Recognition of MftB by an antibody Fv

An arginine in a loop rich in acidic residues was the most distinctive feature of the site on the target, the mycofactocin system protein MftB from Branchiibius. All structures and binding effects described here were computational predictions, and none came from the laboratory.

Target sequence: MTAGYQLGVDTGMVVRREPDLVVYLANLVSGQITVAPGLSADAILRALGQAALERDDGRDQPILDALVATGLLVEVAG

Starting binder: VH: QVQLQQPGAEVVKPGASVRLSCKASGYTFLEHYMNWVKQRPGQGLEWIGNIWPVIRHANHNEKFKSKATLTADTSSSTAYMQLSSLTSDDSAVYYCAREDSNYRAMDYWGQGTTLTVSS VL: DVQMTQSPASLSVSVGETVTITCRASENVRNNVAWYQQKQGKSPQLLVYAASNLEAGVPSRFSGSGSGTQYSLKINSLQSEDFGSYYCQHSYNYPLTFGSGTKLEIK

Modelled complex:
């Protein structure tokens, strides 16, 4: 059971759980911060193998594909 | 207070392109998908696509993939939709609508731009 | 693609009556259903999200229900300001799709 994704080499992540769930992904080279609240946060956490509550949100893959395209996430070969 | 400002009307000639704007205020533009919706006169709502503004990633209804190009300017909090190769079938009201991040519903809508493609 | 089959297409009712509008999704959309009201000449407004939650400011005479492939919007004790068109919409996966709409006419 390995997650199919991991953070990109130069990606920092902060998870804020209170008052609402938000995932922040930092491109540590450019300094750009990507903000993923709510269901987008759940998609990222699920992809990283972390405890996410939801399951089939049908939109996970487009979110993950977008983040891989930016280098914020990387697919892990199986 | 959340506002999405759209021009009221655009008149263009067949074969031309047009870029429709949606200027957002009253919320953090980067934290929400922006959706675009078409409504022909007397007809229903049709989803064109959306954009994730911070990374400028767009998703399209396949029907509109070659017709519509979605972009965003984060410095001005403005989403754009360019419609190409215009025909009379493109005459419609076009709405932008903010997407709530927790429920994915379109919780705030612009007033709509009425596009008229006139020969 | 998920199809949202909305019925009825139109309805004429009197003030004070109860109305139910239905949408059937062609596959399970996991309660990712919203309902919108559009008054003549205006932009749509969100009424219900996540199948059953009322948006802030929406009168309690509106209620949403359903699960799986079957969803409903109910309007109790219809008021004159409720006329217009109503649309369901799923947001489970791409493309997002709307029902064909229900035109509610007050008689």
């Amino acid at each position: 059971m390995t997650a199919g994704y991991q953070l990109g080499v130069d990606t920092g992540m902060v998870v804020r759980r209170e008052p609402d769930l938000v995932v922040y992904l930092a491109n540590l080279v450019s300094g750009q911060i990507t903000v993923a609240p709510g269901l987008s946060a759940d998609a990222i956490l699920r992809a990283l193998g972390q405890a996410a509550l939801e399951r089939d949100d049908g939109r996970d893959q487009p979110i993950l594909d977008a983040l891989v395209a930016t280098g914020l996430l990387v697919e892990v070969a199986g | 207070q959340v506002q999405l400002q759209q021009p009221g009307a655009e008149v263009v000639k067949p074969g031309a392109s047009v870029r429709l704007s949606c200027k957002a205020s009253g919320y953090t533009f980067l934290e929400h998908y922006m959706n675009w919706v078409k409504q022909r006169p007397g007809q229903g709502l049709e989803w064109i696509g959306n954009i994730w503004p911070v990374i400028r990633h767009a998703n399209h209804n396949e029907k509109f993939k070659s017709k519509a190009t979605l972009t965003a300017d984060t410095s001005s909090s403005t989403a754009y939709m360019q419609l190409s190769s215009l025909t009379s079938d493109d005459s419609a009201v076009y709405y932008c609508a903010r997407e709530d991040s927790n429920y994915r519903a379109m919780d705030y809508w612009g007033q709509g731009t009425t596009l008229t493609v006139s020969s | 693609d998920v199809q949202m089959t909305q019925s009825p297409a139109s309805l004429s009712v009197s003030v004070g009556e109860t109305v139910t509008i239905t949408c059937r999704a062609s596959e399970n959309v996991r309660n990712n259903v919203a309902w919108y009201q559009q008054k003549q000449g205006k932009s749509p407004q969100l009424l219900v999200y996540a199948a059953s939650n009322l948006e802030a400011g929406v009168p309690s005479r509106f209620s949403g229900s359903g699960s799986g492939t079957q969803y409903s919007l109910k309007i109790n004790s219809l008021q004159s300001e409720d006329f217009g068109s109503y649309y369901c919409q799923h947001s489970y996966n791409y493309p997002l799709t709307f029902g064909s709409g229900t035109k509610l006419e007050i008689k």

Numbering was sequential along each chain and followed no antibody scheme. Below, binder residues are marked heavy or light, and unmarked residues belong to the target. The arginine, R59, followed E54, R55, D56, D57 and G58 in its loop. The site also took in a strand bearing V35, a helix starting at G38 and another loop holding D20. Each variant was built on the running best, initially the starting binder.

The first variant was heavy Y33G, and its predicted binding was far looser than that of the running best. This CDR-H1 tyrosine had only grazed S40, R59 and I63, yet with glycine no reliable complex could be modelled. The ring may have filled space or braced nearby loops more than its sparse contacts suggested.

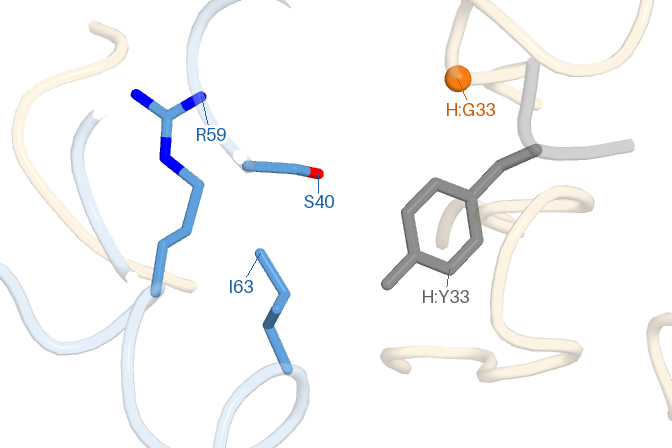
Heavy Y33G near target S40, R59 and I63, with the old side chain gray, the new one orange and target residues blue, as in all the close-ups. Each close-up shows one of several predicted models, with close polar atoms joined by dashes; the description keeps to bonds found in a majority of the models.

The heavy S101M variant was assessed next, and its computed binding was weaker. In CDR-H3, serine had rested against P37 and made a main-chain hydrogen bond with L39. Methionine touched D20, P37 and G38 but lost that bond. New polar contacts elsewhere did not compensate, suggesting that a long nonpolar side chain suited this partly polar spot poorly.

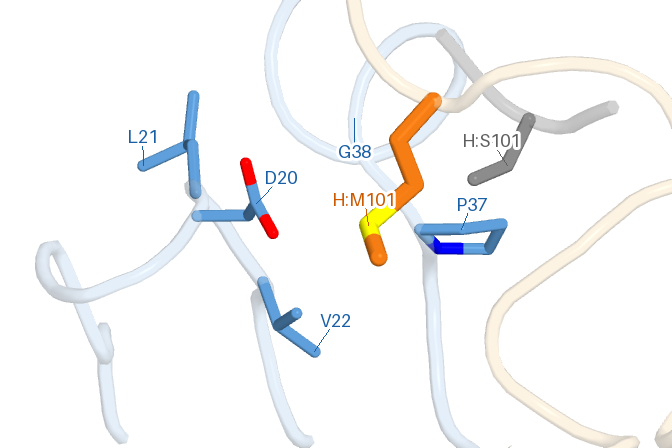
Heavy S101M with target D20, L21, V22, P37 and G38.

Introducing heavy E99Q gave much looser binding in the model. The CDR-H3 glutamate had formed a salt bridge with R59, and with glutamine no dependable pose emerged. Since glutamine keeps nearly the same shape, the negative charge was probably what mattered.

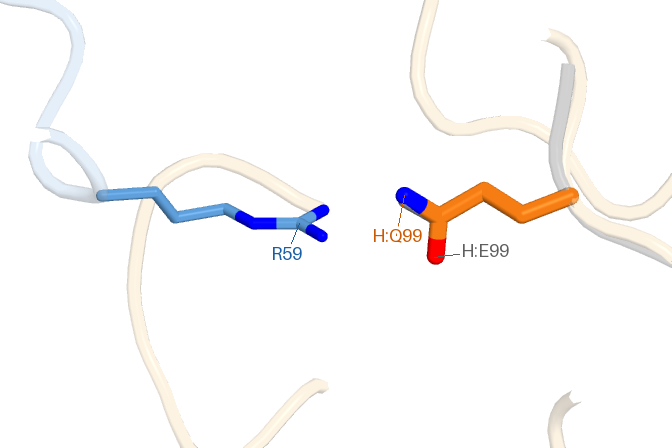
Heavy E99Q with target R59, the variant laid onto the earlier design's pose.

According to the prediction, heavy R104Y bound the target better than the running best. The CDR-H3 arginine had lain against L39 and R59, placing positive charge beside positive charge. Tyrosine packed against G38, L39 and R55 and hydrogen-bonded to D42 and the G38 backbone, while heavy E31 gained a salt bridge with R16. Relief of repulsion and a better fit plausibly both contributed. This change was carried forward.

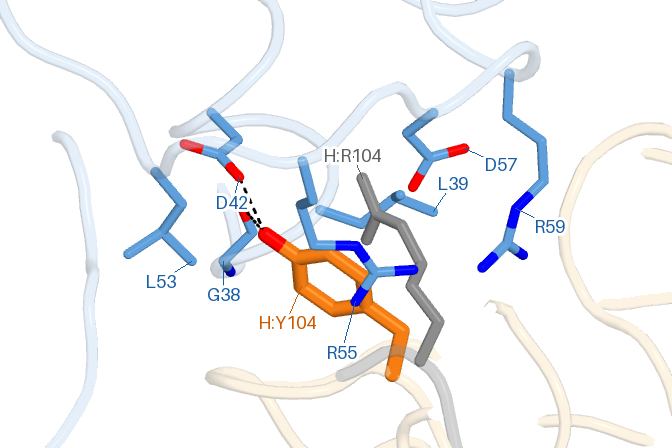
Heavy R104Y with target G38, L39, D42, R55 and R59, the old binder laid onto the new pose.

Per the model, light N32K with light N93S probably left recognition intact. In CDR-L1, lysine traded asparagine's hydrogen bond to the D56 backbone for contact with E54 and a salt bridge with D57. In CDR-L3, serine merely brushed G58 and R59, as asparagine had. Heavy Y104 lost contacts with G38 and R55, perhaps offsetting the new charge pair. Neither change was kept.

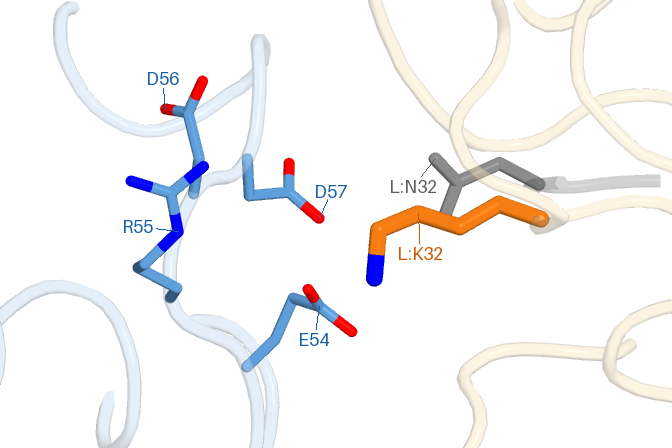
Light N32K with target E54, R55, D56 and D57.

Heavy S101N was expected to raise affinity for the target. In the running best, the serine now simply lay against D20. Asparagine packed against D20 and G38 and hydrogen-bonded to D20 and the G38 backbone, although heavy N102 and heavy Y104 gave up their own bonds to those partners. A compact amide apparently supplied both the reach that serine lacked and the polarity that methionine lacked. It joined the running best.

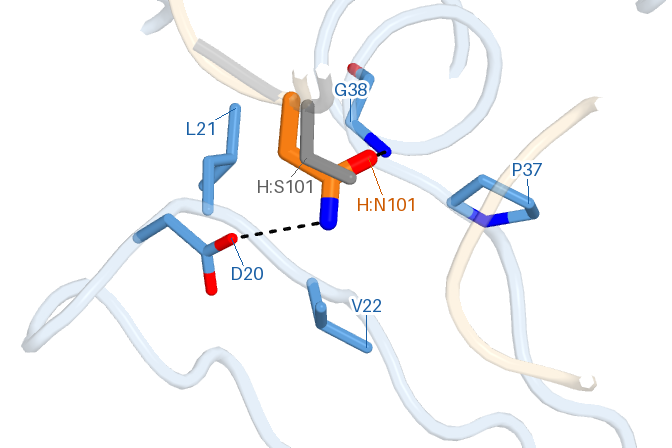
Heavy S101N with target D20, L21, V22, P37 and G38.

For heavy Y33V with light R30T, the predicted outcome was a far looser binder. The tyrosine had by now settled against P37 and L39 and hydrogen-bonded to S40, whereas valine scarcely reached P37. In CDR-L1, threonine replaced the arginine's salt bridge to D56 with a bond to that residue's backbone. Either change could have contributed, though the result echoed the earlier loss of the ring.

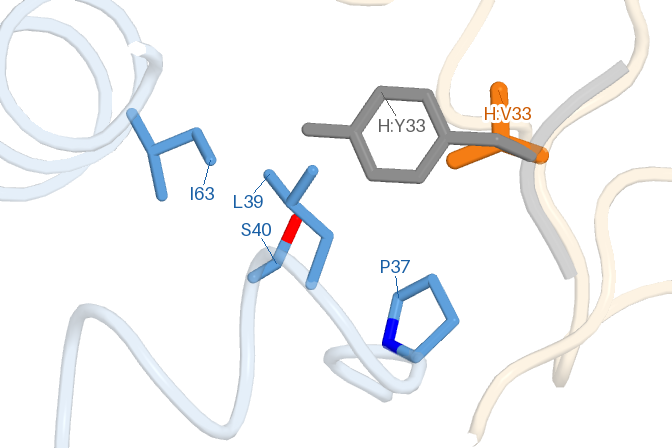
Heavy Y33V with target P37, L39, S40 and I63.

When heavy E31V was assessed, its computed binding was much weaker. The CDR-H1 glutamate had made a salt bridge with R16 and a hydrogen bond with Y24 while lying against V22 and V35. Valine offered only nonpolar contact with V35 and P37, and heavy Y33 lost its hold on P37, L39 and S40. The glutamate therefore seemed to help position the whole loop.

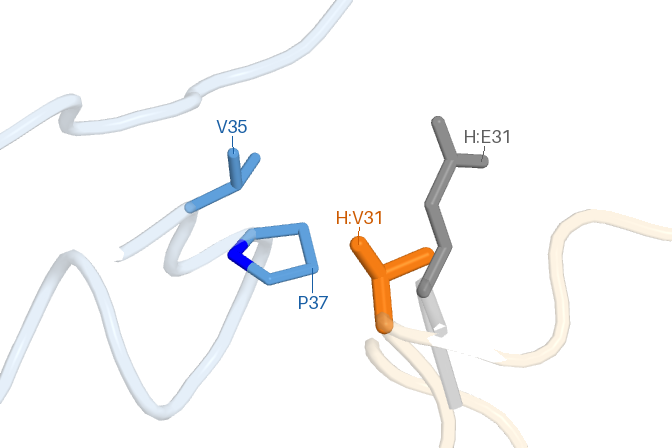
Heavy E31V with target V35 and P37, the old binder laid onto the new pose.

With light S91E introduced, modelled binding held steady. This CDR-L3 position kept its backbone hydrogen bond to R59, and glutamate added a salt bridge to the same arginine. The cost of stripping water from another carboxylate may have cancelled the attraction. Serine was retained.

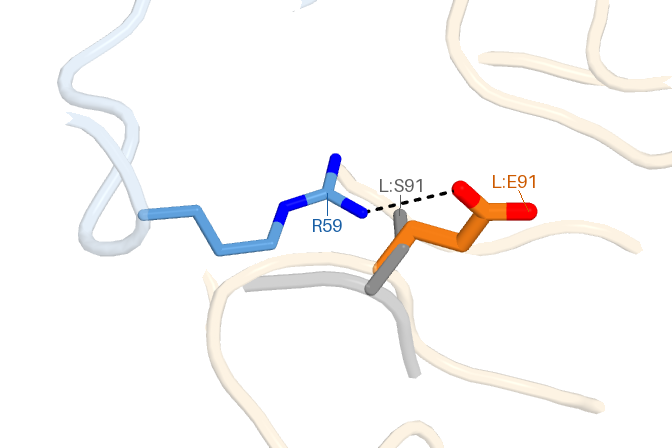
Light S91E with target R59.

The prediction had light Y94L binding worse than the running best. The CDR-L3 tyrosine had covered both R59 and P62, but leucine reached only R59, and light L96 also lost contact with that arginine. A broad, flat ring probably enclosed this surface better than a shorter, branched side chain.

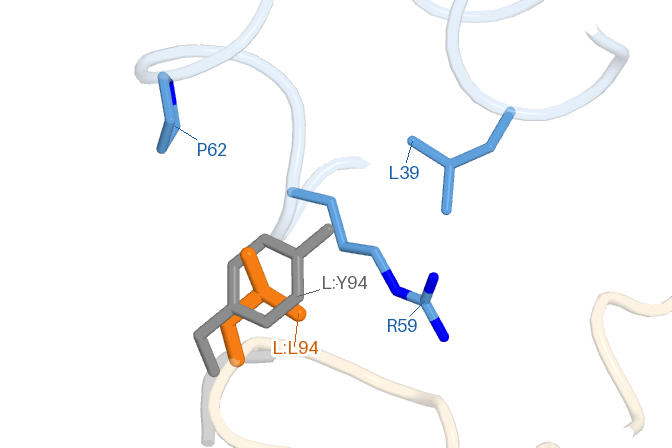
Light Y94L with target L39, R59 and P62.

In the model, heavy Y104H with light R30T probably left recognition unchanged. Histidine kept the contact with L39 and the hydrogen bond to D42, and exchanged packing on G38 and R55 for bonds to R55 and D57. Threonine again bonded to the D56 backbone in place of the salt bridge. Its tolerance here pointed to heavy Y33V as the likelier culprit in the earlier pair. Neither change was adopted.

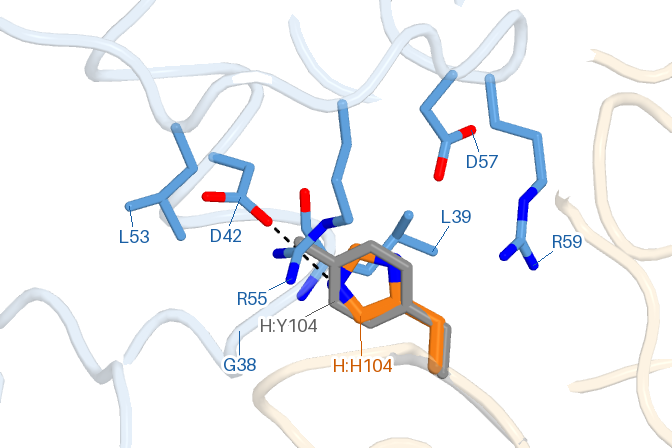
Heavy Y104H with target G38, L39, D42, R55, D57 and R59.

Light A50W was expected to leave affinity intact. The CDR-L2 alanine had hardly reached R55, whereas tryptophan lay against it. Aromatic rings often pair well with arginine, but this extra contact brought no evident benefit, and alanine stayed.

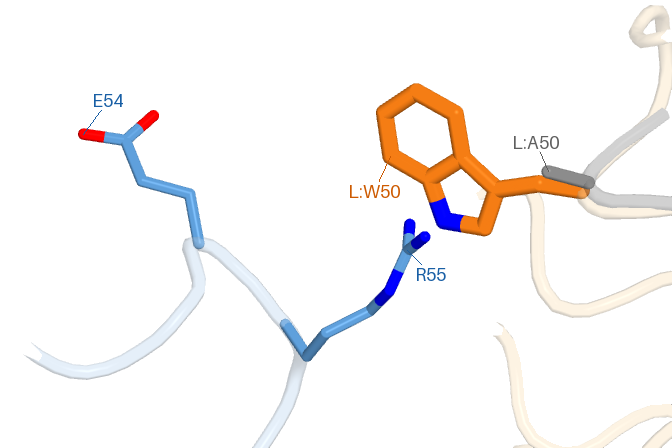
Light A50W with target E54 and R55.

For heavy L30T with light L96I, the forecast was a binder on par with the running best. In CDR-H1, threonine touched V35 just as leucine had. In CDR-L3, isoleucine drew back from R59, against which leucine had packed. These modest shifts in shape seemed tolerable together, but were not kept.

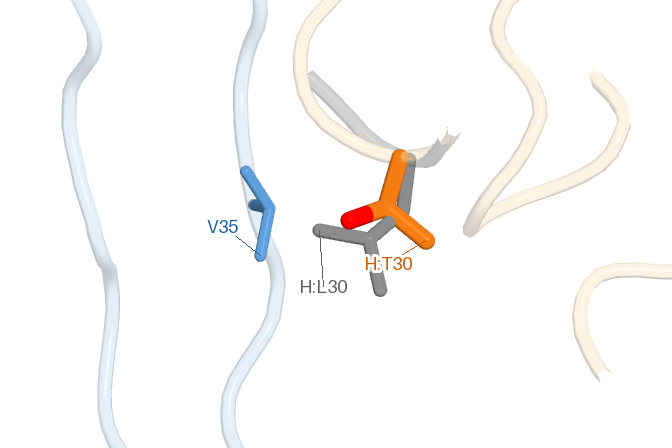
Heavy L30T with target V35.

The light Y92F variant, once assessed, had computed binding level with the running best. The CDR-L3 tyrosine had rested on D56, while phenylalanine lay against D57 and G58 and made a main-chain hydrogen bond with G58. The hydroxyl thus appeared dispensable, though removing it gained nothing, and tyrosine remained.

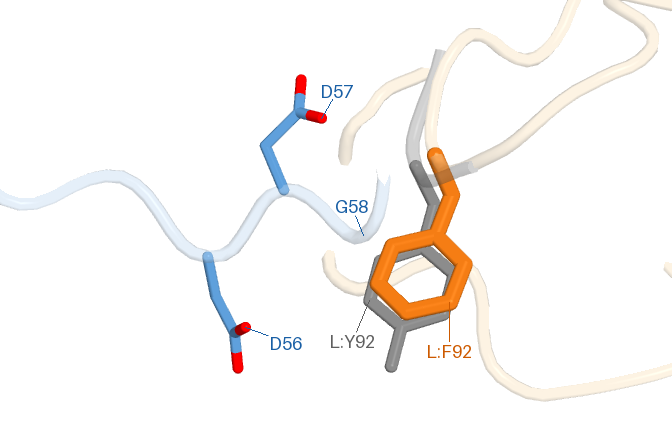
Light Y92F with target D56, D57 and G58.

Introducing heavy E31D with heavy Y104D produced far looser binding in the model. At heavy position 31, the shorter aspartate kept the R16 salt bridge and V22 contact but lost Y24 and V35. At heavy position 104, aspartate paired with R59 but sat close to the like-charged D57 and forfeited the ring's contacts with G38, L39, D42 and R55. Heavy N101 also lost its bond to D20. The blame could not be divided between the changes.

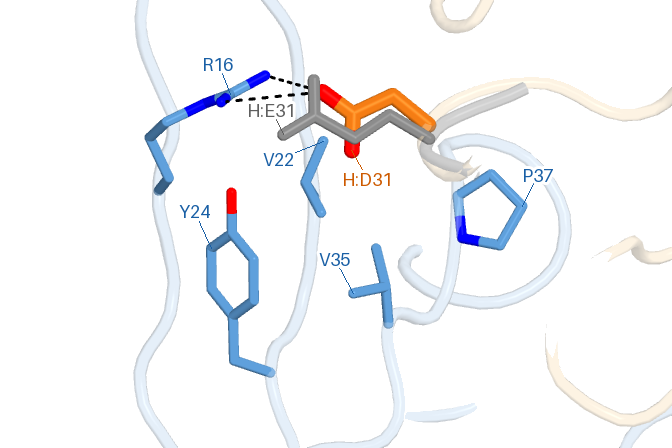
Heavy E31D with target R16, V22, Y24, V35 and P37.

According to the prediction, heavy Y33N with heavy I55D bound far worse than the running best. The tyrosine had engaged P37, L39 and S40, while the CDR-H2 isoleucine had only skimmed T34 and A66. The variant had no trustworthy pose, so new contacts could not be read. Losing the ring again was a plausible cause, although the added charge might also have hurt.

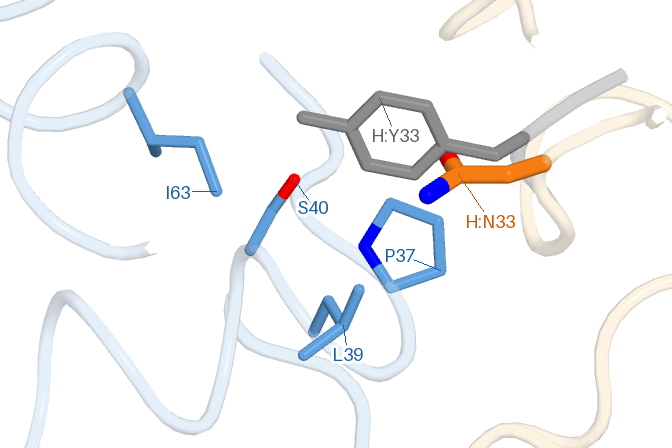
Heavy Y33N with target P37, L39, S40 and I63.

Per the model, heavy A105P with light N32R probably enhanced recognition. The asparagine had hydrogen-bonded to R55. Arginine instead formed salt bridges with E54, D56 and D57 and bonded to the D56 backbone, despite lying near the positive R59. Its broad guanidinium group may have spanned this acidic cluster better than lysine had. Neither alanine nor proline made lasting target contact, but proline could have stiffened CDR-H3, where heavy Y103 gained contact with E54. Neither change could be credited alone, and both were carried forward.

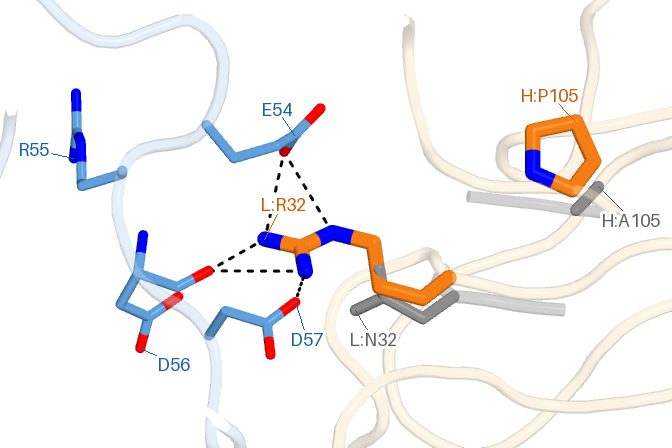
Light N32R and heavy A105P with target E54, R55, D56 and D57.

Heavy N102Y was expected to leave affinity about the same. The CDR-H3 asparagine had touched D20 and bonded to the L21 backbone. Tyrosine lay against D20 and L53 and bonded to the backbones of R17 and P19. Meanwhile heavy N101 lost P37 and light R32 lost its salt bridge with D56, so gains and losses may have balanced. Asparagine was retained.

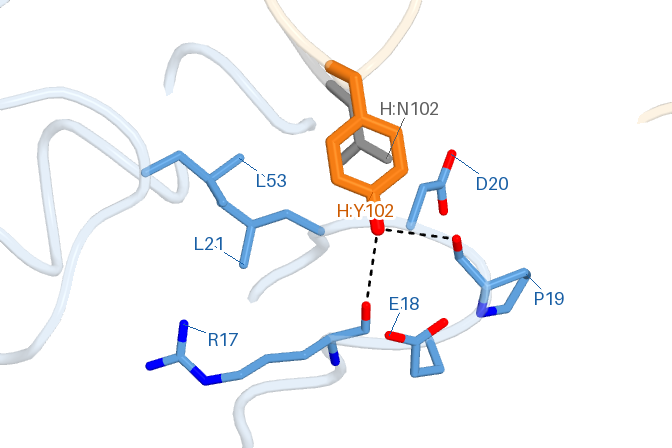
Heavy N102Y with target R17, P19, D20, L21 and L53.

The best design overall carried heavy S101N, heavy R104Y, heavy A105P and light N32R. It was predicted to bind far better than the starting binder, with a confidently modelled interface.

Final binder: VH: QVQLQQPGAEVVKPGASVRLSCKASGYTFLEHYMNWVKQRPGQGLEWIGNIWPVIRHANHNEKFKSKATLTADTSSSTAYMQLSSLTSDDSAVYYCAREDNNYYPMDYWGQGTTLTVSS VL: DVQMTQSPASLSVSVGETVTITCRASENVRNRVAWYQQKQGKSPQLLVYAASNLEAGVPSRFSGSGSGTQYSLKINSLQSEDFGSYYCQHSYNYPLTFGSGTKLEIK

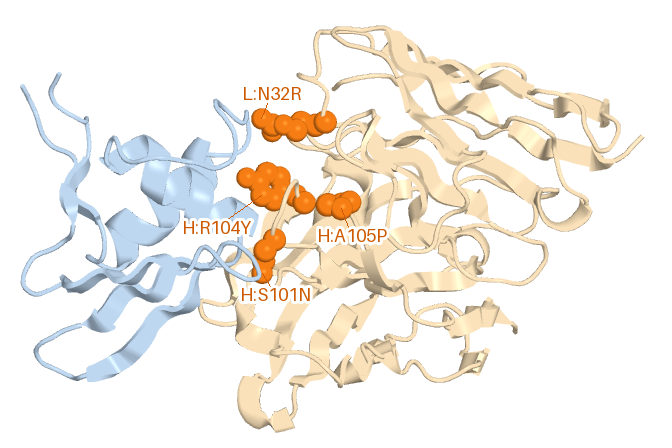
The whole final complex, with the target pale blue, the binder pale orange and the side chains that differ from the start as orange spheres.

The predictions favored a large aromatic residue at heavy Y33, against P37, L39 and S40, and glutamate at heavy E31, reaching R16 and Y24. They also favored keeping the charge of heavy E99, which paired with R59 at the start, although that bridge was not among the final contacts. Heavy position 101 suited a compact amide facing D20 and G38, and heavy position 104 a ring able to hydrogen-bond to D42. On the light chain, tyrosine was preferred at position 94 beside R59, and arginine at position 32 facing the acidic loop, the latter tested only with proline at heavy position 105. Heavy W52, never varied, covered V35 through P37 and L67.

The predictions argued against shrinking heavy Y33, removing the charge at heavy positions 31 or 99, and placing methionine at heavy position 101. Arginine at heavy position 104 was disfavored, as was aspartate there when combined with heavy E31D. Extra contacts at light positions 50 and 91 or heavy position 102 brought no predicted gain. The target appeared to reward side chains whose length, shape and charge suited all their neighbors together.